# Designing a minibinder against D,D-heptose 1,7-bisphosphate phosphatase

The target is D,D-heptose 1,7-bisphosphate phosphatase from Halobacillus.

Target sequence: MRAVFIDRDGTLGGSDQIEYPGEFTLYKGVEEHIRKLKDSGFLLFSFTNQPGISEGRCSKEQFRKELLGFGMDDVYLCPHKPSDQCECRKPATGMIEEACYDYHLKLNECIVIGDRLKDMEAGKRAGCKRILVRTGGGEEALRELERNQEVVFIHYVAIDINDAIQWLLRSL

Starting binder sequence: DLYERHVIEAVKKHLREEEGEDPEDYNRKKVAVLQILAQDGNIYVQEVLVVKKSGESRVLEVEVDFSN

Folding the sequences together gives this model.
């Protein structure tokens, strides 16, 4: 089985900061492109760092309901703060590894899409292909690569998630 | 992965042959494919960002042959 791991904030919608369910808006055209990607035979998983859950700002169930409502096949959340030293918070691979176990994934046939270098590093460590979107924090992520940040090959730099999905559909 | 290998090899070839530069002056793992400029079968012209070991970045137009 193969999947696309898609970040939430700054990738599917919203901004370069966390917006909780109720205030989060998808970018234009995202639902249609998600449908096309699913129809091509990919499973679609959210994999998102949401420390606001451990801070009591929002529940895991609220995020799950929202993301499934956007058309994700399943949702992987890290509720931890950076200081919690968990194994799931990106750039760690715990969310990807859990999905791999649950769905029997071939990780070298999977893709990570996100707007930050930590998304790219999680993908690299897990053996996934990596697409960076320029929305959200994506332009800053490109500048961070120039400024001697974490070393990672990026397979495609997409204008937005819709461009990323179109690239994937052409590359199949 | 194979895609990554093809792009890195094409960058090395371009640096030596078109720029007259030593690929060893570059961090071969700091590469991002910015745009597909042209495609003819398995031959792509790609805009790629590369970073020197000194930290300076460059944008190159490289021909990548994915045939093998």
């Amino acid at each position: 089985m193969r999947a696309v791991f898609i970040d939430r904030d700054g990738t599917l919608g919203g901004s370069d900061q966390i917006e909780y369910p109720g205030e989060f808006t998808l970018y234009k055209g995202v639902e249609e492109h998600i449908r096309k990607l699913k129809d091509s035979g990919f499973l679609l998983f959210s994999f998102t760092n949401q420390p606001g859950i451990s801070e009591g700002r929002c529940s895991k169930e609220q995020f799950r309901k929202e993301l499934l409502g956007f058309g994700m096949d399943d949702v992987y959340l890290c509720p931890h703060k950076p200081s919690d030293q968990c194994e799931c918070r990106k750039p760690a691979t715990g969310m990807i590894e859990e999905a791999c176990y649950d769905y029997h994934l071939k990780l070298n046939e999977c893709i990570v899409i996100g707007d930050r270098l930590k998304d790219m590093e999680a993908g690299k460590r897990a053996g996934c292909k990596r697409i960076l979107v320029r929305t959200g924090g994506g332009e800053e992520a490109l500048r961070e690569l120039e400024r001697n940040q974490e070393v990672v090959f990026i397979h495609y730099v997409a204008i937005d998630i819709n461009d990323a999905i179109q690239w994937l559909l052409r590359s199949l | 992965d194979l895609y990554e290998r093809h792009v890195i090899e094409a960058v090395k070839k371009h640096l030596r042959e078109e720029e007259g530069e030593d690929p060893e002056d570059y961090n071969r793992k700091k590469v991002a494919v910015l745009q597909i400029l042209a495609q003819d079968g398995n031959i792509y012209v790609q805009e790629v960002l590369v970073v020197k070991k000194s930290g300076e970045s460059r944008v190159l137009e490289v021909e990548v042959d994915f045939s093998n």

All structures and effects described here are computed predictions, and none has been confirmed by experiment.

## The first helix and the pairing strand

Binder helix residue E4 forms a salt bridge with target R130 and, like binder V7 and V31, rests against target F153. V31, in a loop, also makes a backbone hydrogen bond with target I154. What happens with E4->Q, V7->N and V31->A together?

Prediction: This mutant is expected to reduce affinity greatly, so the starting design remains the template, the best design so far on which each mutant is built. No reliable bound arrangement emerges. Removing two valines may strip hydrophobic cover from target F153, though no single mutation can be blamed.

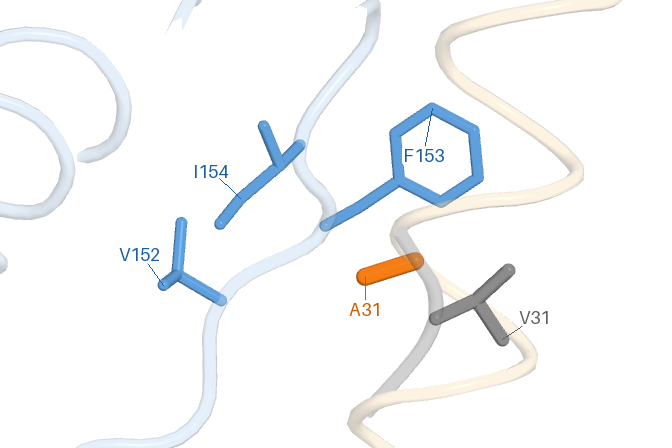
V31->A, overlaid on the template's pose beside target V152, F153 and I154, with the old side chain gray, the new one orange and target residues blue. Dashes in these pictures mark polar contacts in a single prediction; some don't hold up in repeat predictions, and the text doesn't count them.

What if E4->Q, at the salt bridge to target R130, comes instead with N42->D and V45->T, at loop and second-strand positions that lack stable target contacts?

Prediction: Expected affinity is essentially unchanged, and the template stays. Binder Q4 hydrogen-bonds to target R130 and still lies against F153, while the other two positions remain unengaged. Glutamine seems a workable substitute, which points to the valine mutations as the likelier trouble in the previous mutant.

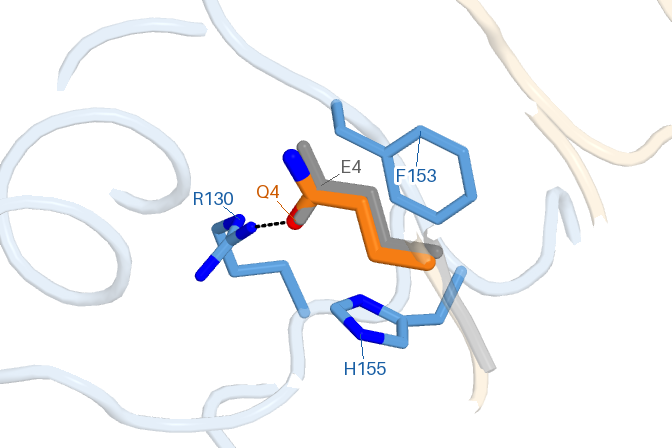
E4->Q with target R130, F153 and H155.

Binder L34, on the first strand, sits against target V157. How does L34->D fare?

Prediction: The mutation is expected to reduce affinity and is dropped. The binder can no longer be placed with confidence, plausibly because a charged carboxylate is costly to bury against a hydrophobic valine.

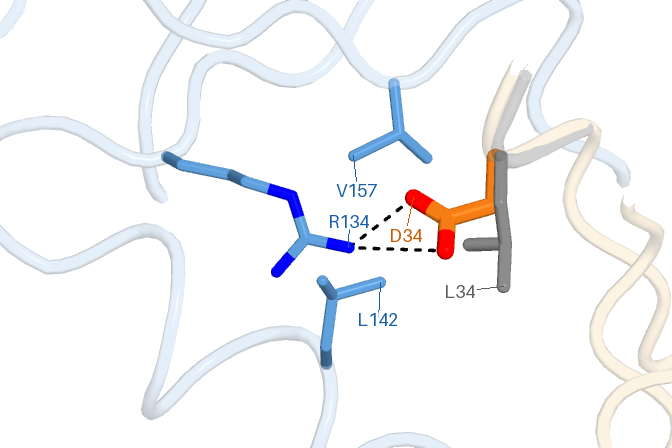
L34->D with target R134, L142 and V157.

Binder V31 touches target F153 and pairs its backbone with I154. What does V31->S do alone?

Prediction: Serine is expected to enhance affinity, and this mutant becomes the template. Binder S31 keeps both contacts and adds a backbone hydrogen bond with target V152. A small, unbranched side chain may let the loop settle more closely along the target.

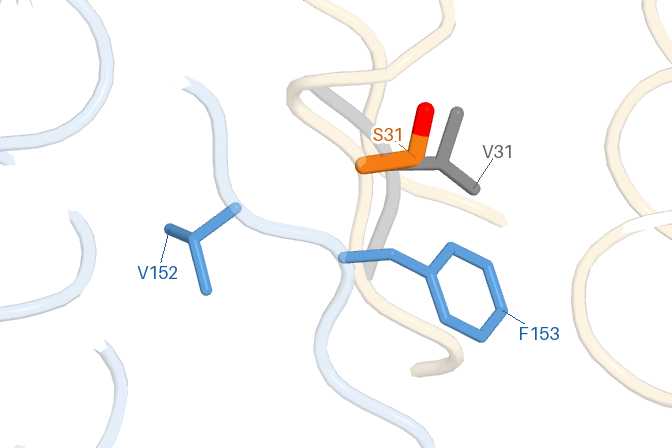
V31->S with target V152 and F153.

## The sheet face, the loop and the helix

Binder L49, on the second strand, grazes target L142 and L145, while binder E56, on the third, just reaches target E146. What follows from L49->V with E56->R?

Prediction: The pair is expected to reduce affinity and is not kept. Both positions retain their faint contacts. Binder L34 gains contact with target L142, but binder S31 loses its side-by-side fit with target F153. The sheet may sit differently, though either mutation could be responsible.

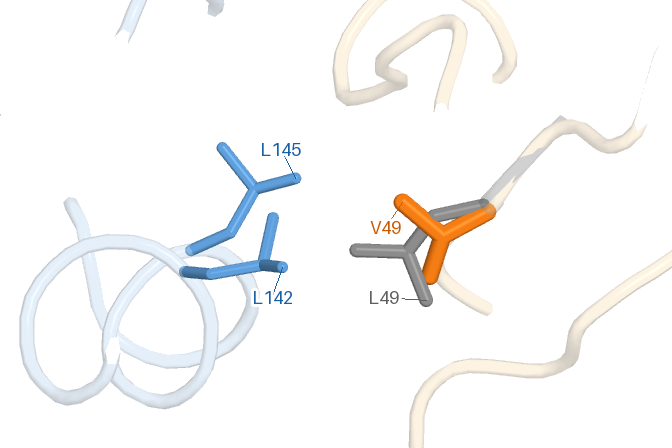
L49->V with target L142 and L145.

Binder S31 bonds to the backbone of target V152 and I154 and touches F153, whereas binder E19 in the helix and Q39 in the first strand have no lasting target partner. What comes of E19->L, S31->V and Q39->E?

Prediction: Reduced affinity is expected, so the template stands. Binder V31 lacks the bond to target V152, and binder D1 stops resting on target H155. Positions 19 and 39 stay unengaged. This fits the earlier advantage of serine, although the other mutations may contribute.

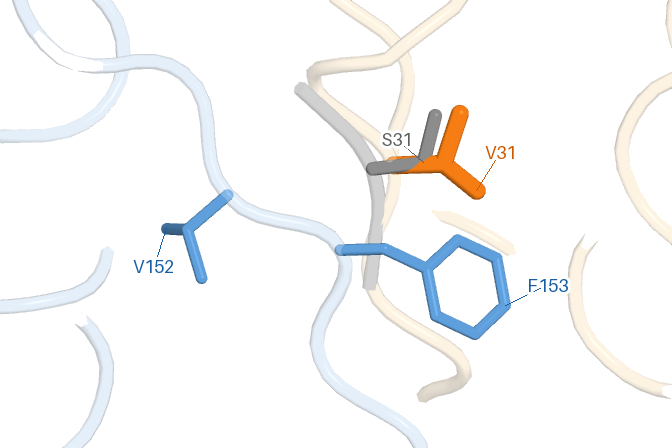
S31->V with target V152 and F153.

Binder E4 bridges to target R130 and leans on F153. What is the effect of E4->D?

Prediction: A large reduction in affinity is expected, and glutamate stays. No dependable binding pose is found. Aspartate has the same charge but is one methylene shorter. Since glutamine is tolerated, reach probably matters more here than charge.

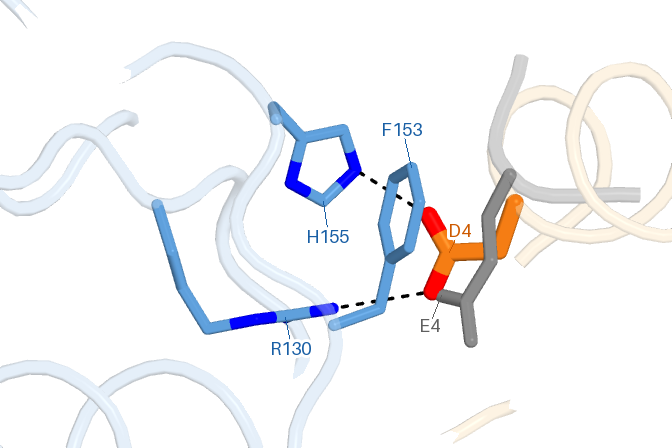
E4->D with target R130, F153 and H155.

Binder loop residue R28 has no consistent target contact, and binder E56 skims target E146. How do R28->L and E56->K perform?

Prediction: They are expected to enhance affinity, and both enter the template. Binder L28 now brushes target F153, and binder K56 still only skims target E146. Extra hydrophobic cover or relief of repulsion between glutamates could help, but such light contacts settle little, and the earlier mutant carrying E56->R shows no benefit.

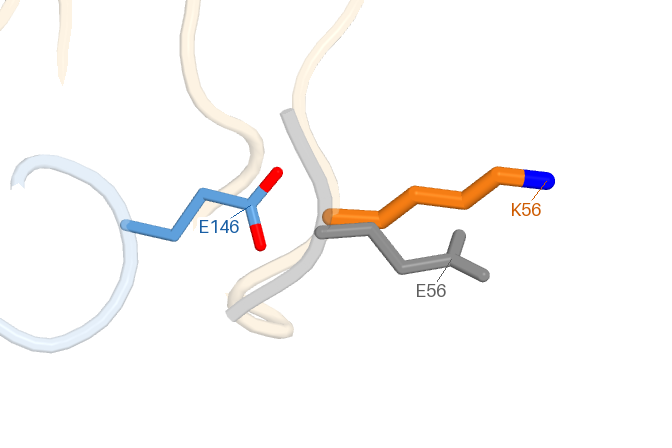
E56->K with target E146.

In this template, binder K30 hydrogen-bonds to the backbone of target L145, E146 and N148 and lies on V151. Binder S31 contacts target F153 and I154, and binder L34 meets target V157. What about K30->A, S31->V and L34->V?

Prediction: The combination is expected to reduce affinity and is set aside. Binder A30 merely touches target L145, while V31 and V34 keep their positions' contacts. Binder N27 gains a hydrogen bond to target N148, and binder K29 gains contact with target V151 and a backbone bond to V152. These may not make up for a lysine that caps the end of a target helix, though its role is not isolated.

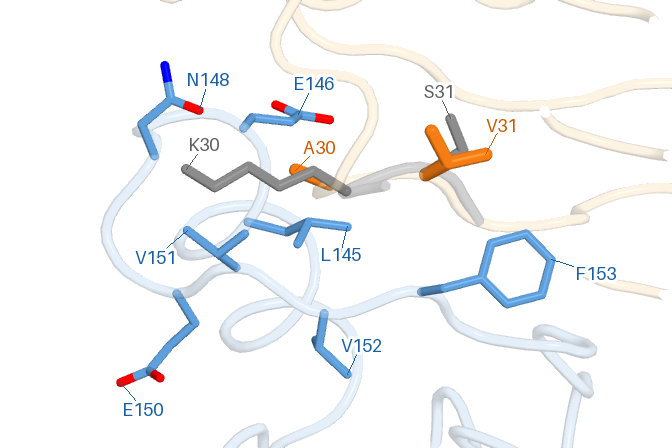
K30->A and S31->V with target L145, E146, N148, E150, V151, V152 and F153.

At the binder's N-terminus, D1 forms a salt bridge with target K129 and both touches and hydrogen-bonds to H155. Binder Y3 lies against target F153 and H155, and binder E4 engages target R130 and F153. What do D1->F, Y3->Q and E4->F bring?

Prediction: Affinity is expected to fall sharply, and none is retained. The complex has no trustworthy pose. Losing the salt bridges along with the tyrosine ring is a likely cause.

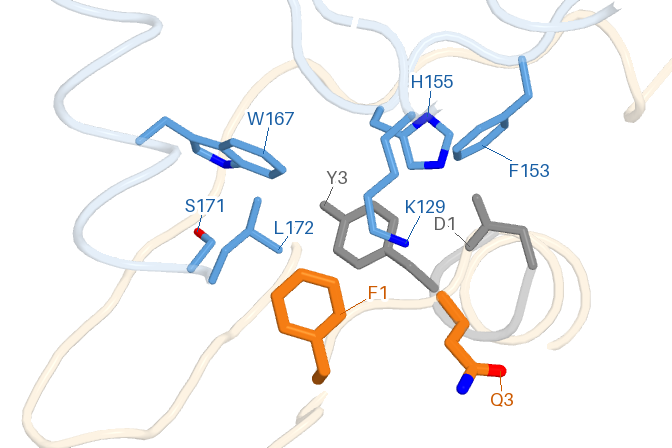
D1->F and Y3->Q, overlaid on the template's pose, with target K129, F153, H155, W167, S171 and L172.

## The loop and strand along target V151 to Y156

Binder K29 shares a backbone hydrogen bond with target F153. Binder Q35, on the first strand, grazes target Y156, as binder K56 does target E146. Where do K29->E, Q35->F and K56->R lead?

Prediction: This mutant is expected to reduce affinity, leaving the template as it is. Binder E29 keeps the backbone bond and R56 the light contact, but F35 finds no stable partner. Binder K30 loses its bond to the backbone of target L145, which may account for part of the decline.

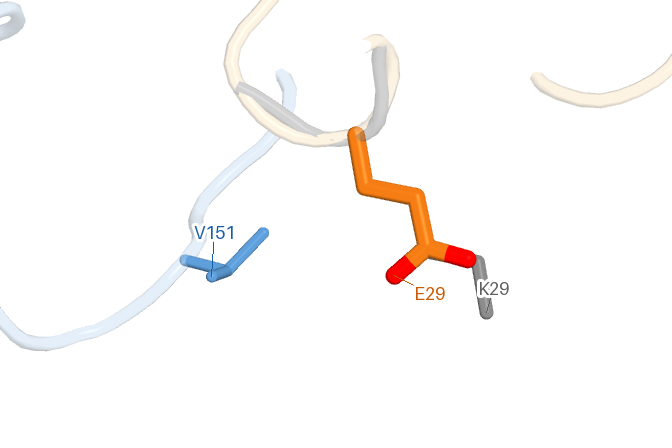
K29->E with target V151.

Binder K29 pairs with the backbone of target F153, while binder S31 touches that residue and pairs with target I154. How does K29->D with S31->V turn out?

Prediction: Greatly reduced affinity is expected, and both are discarded. Binder D29 touches target V151 and bonds to the backbone of V152 instead of F153, while binder V31 keeps the serine's contacts. The shifted pairing may strain the loop, adding to the apparent cost of valine at 31.

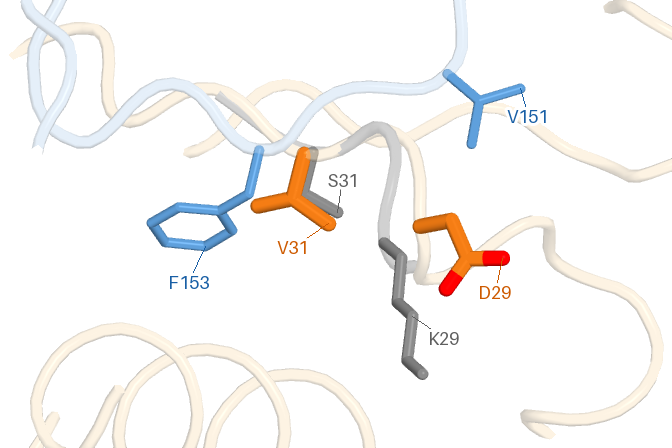
S31->V and K29->D with target V151 and F153.

With binder K29 again bonded to the backbone of target F153, and binder Q35 just reaching target Y156, what results from K29->E and Q35->K?

Prediction: Together they are expected to enhance affinity, giving a new template. Binder E29 preserves the backbone bond. K35 has no persistent contact, but its neighbor I36 now settles against target Y156 and W167, suggesting an adjustment of the strand. Because K29->E also appears in an unfavorable mutant, the accompanying mutations seem to matter.

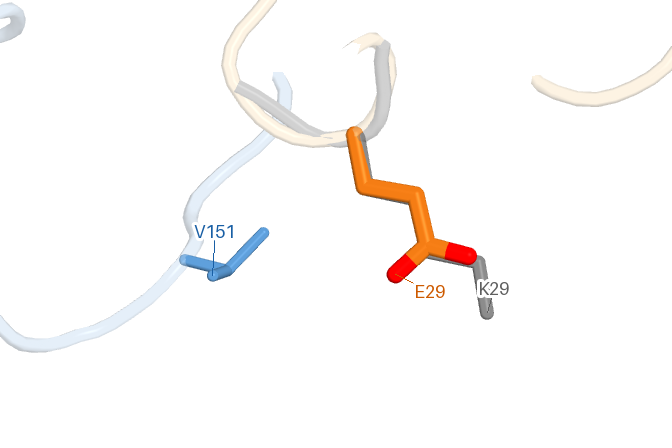
K29->E beside target V151.

## The flanks at target E146 and H155

Binder S57, on the third strand, touches target E146 and hydrogen-bonds to it through both backbone and side chain. What does S57->R change?

Prediction: Arginine is expected to reduce affinity, so serine stays. Binder R57 makes a salt bridge with target E146 and a hydrogen bond to the backbone of L142, but gives up the serine's contacts. A flexible ion pair is probably worth less here than a compact fit.

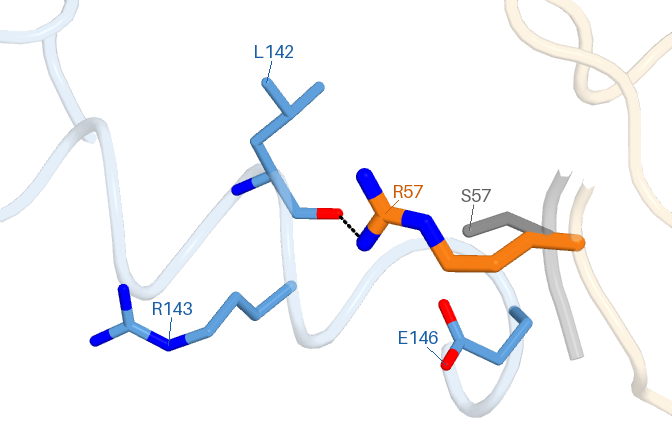
S57->R with target L142, R143 and E146.

Binder Q46 and R58, on the second and third strands, make no sustained target contact, and binder G55 lightly touches target E146. What is the outcome of Q46->Y, G55->A and R58->K?

Prediction: Enhanced affinity is expected, and all three join the template. Their own contacts are unchanged and do not explain the gain. Elsewhere, binder L49 closes onto target L142 and binder V51 onto target E146, while binder I36 leaves target Y156 and W167. The sheet may be leaning toward the target helix.

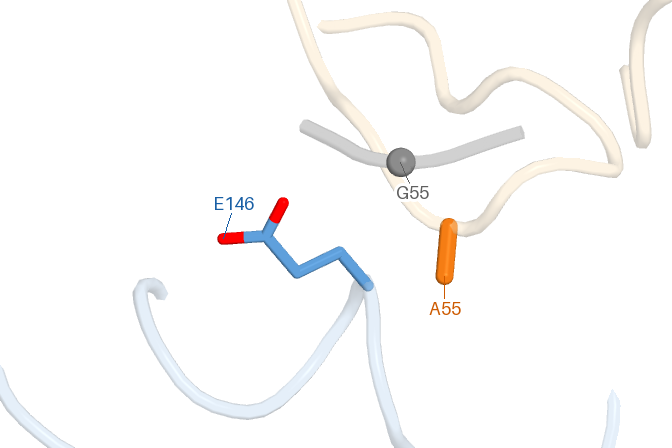
G55->A with target E146.

Binder D1 touches and hydrogen-bonds to target H155, and binder E4 contacts target R130 and F153. How do D1->H and E4->G fare?

Prediction: They are expected to reduce affinity severely and are not adopted. The bound position becomes uncertain. Glycine cannot reach target R130 and tends to destabilize helices, a plausible cause, though D1->H may share the blame.

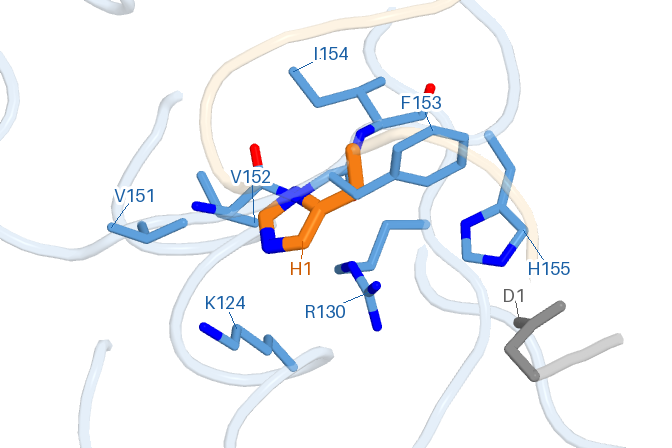
D1->H, overlaid on the template's pose, with target K124, R130, V151, V152, F153, I154 and H155.

## The whole interface

The best design carries R28->L, K29->E, V31->S, Q35->K, Q46->Y, G55->A, E56->K and R58->K. Its interface is modelled with confidence, and its expected affinity is far higher than that of the starting design.

Final binder sequence: DLYERHVIEAVKKHLREEEGEDPEDYNLEKSAVLKILAQDGNIYVYEVLVVKKSAKSKVLEVEVDFSN

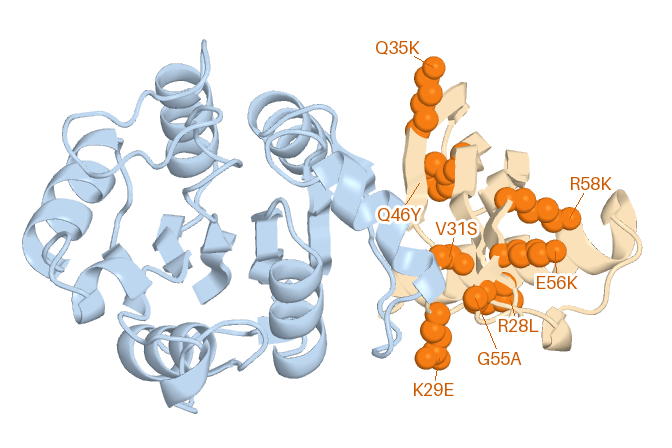
The final complex, with the target pale blue, the binder pale orange and side chains that differ from the start as orange spheres.

The predictions favor a binder that pairs its backbone with target F153, I154 and V157, here through binder positions 29, 31 and 33, and surrounds the F153 ring with binder Y3, E4, V7 and S31. Binder D1 and Y3 also hold target H155. Position 4 appears to need the length of glutamate or glutamine to reach target R130, and position 31 does better with serine than valine.

Along the sheet and loop, the favored design keeps hydrophobic L34 against target L142 and V157, and binder L49 against target L142. It has a lysine at 30 to bond with the target backbone and a small serine at 57 beside target E146.

The predictions argue against aspartate at 4 or 34 and arginine at 57. Less directly, since these mutations come in groups, they also disfavor aspartate at 29, trimming binder K30 or L49, and replacing binder Y3 or V7 with polar amides.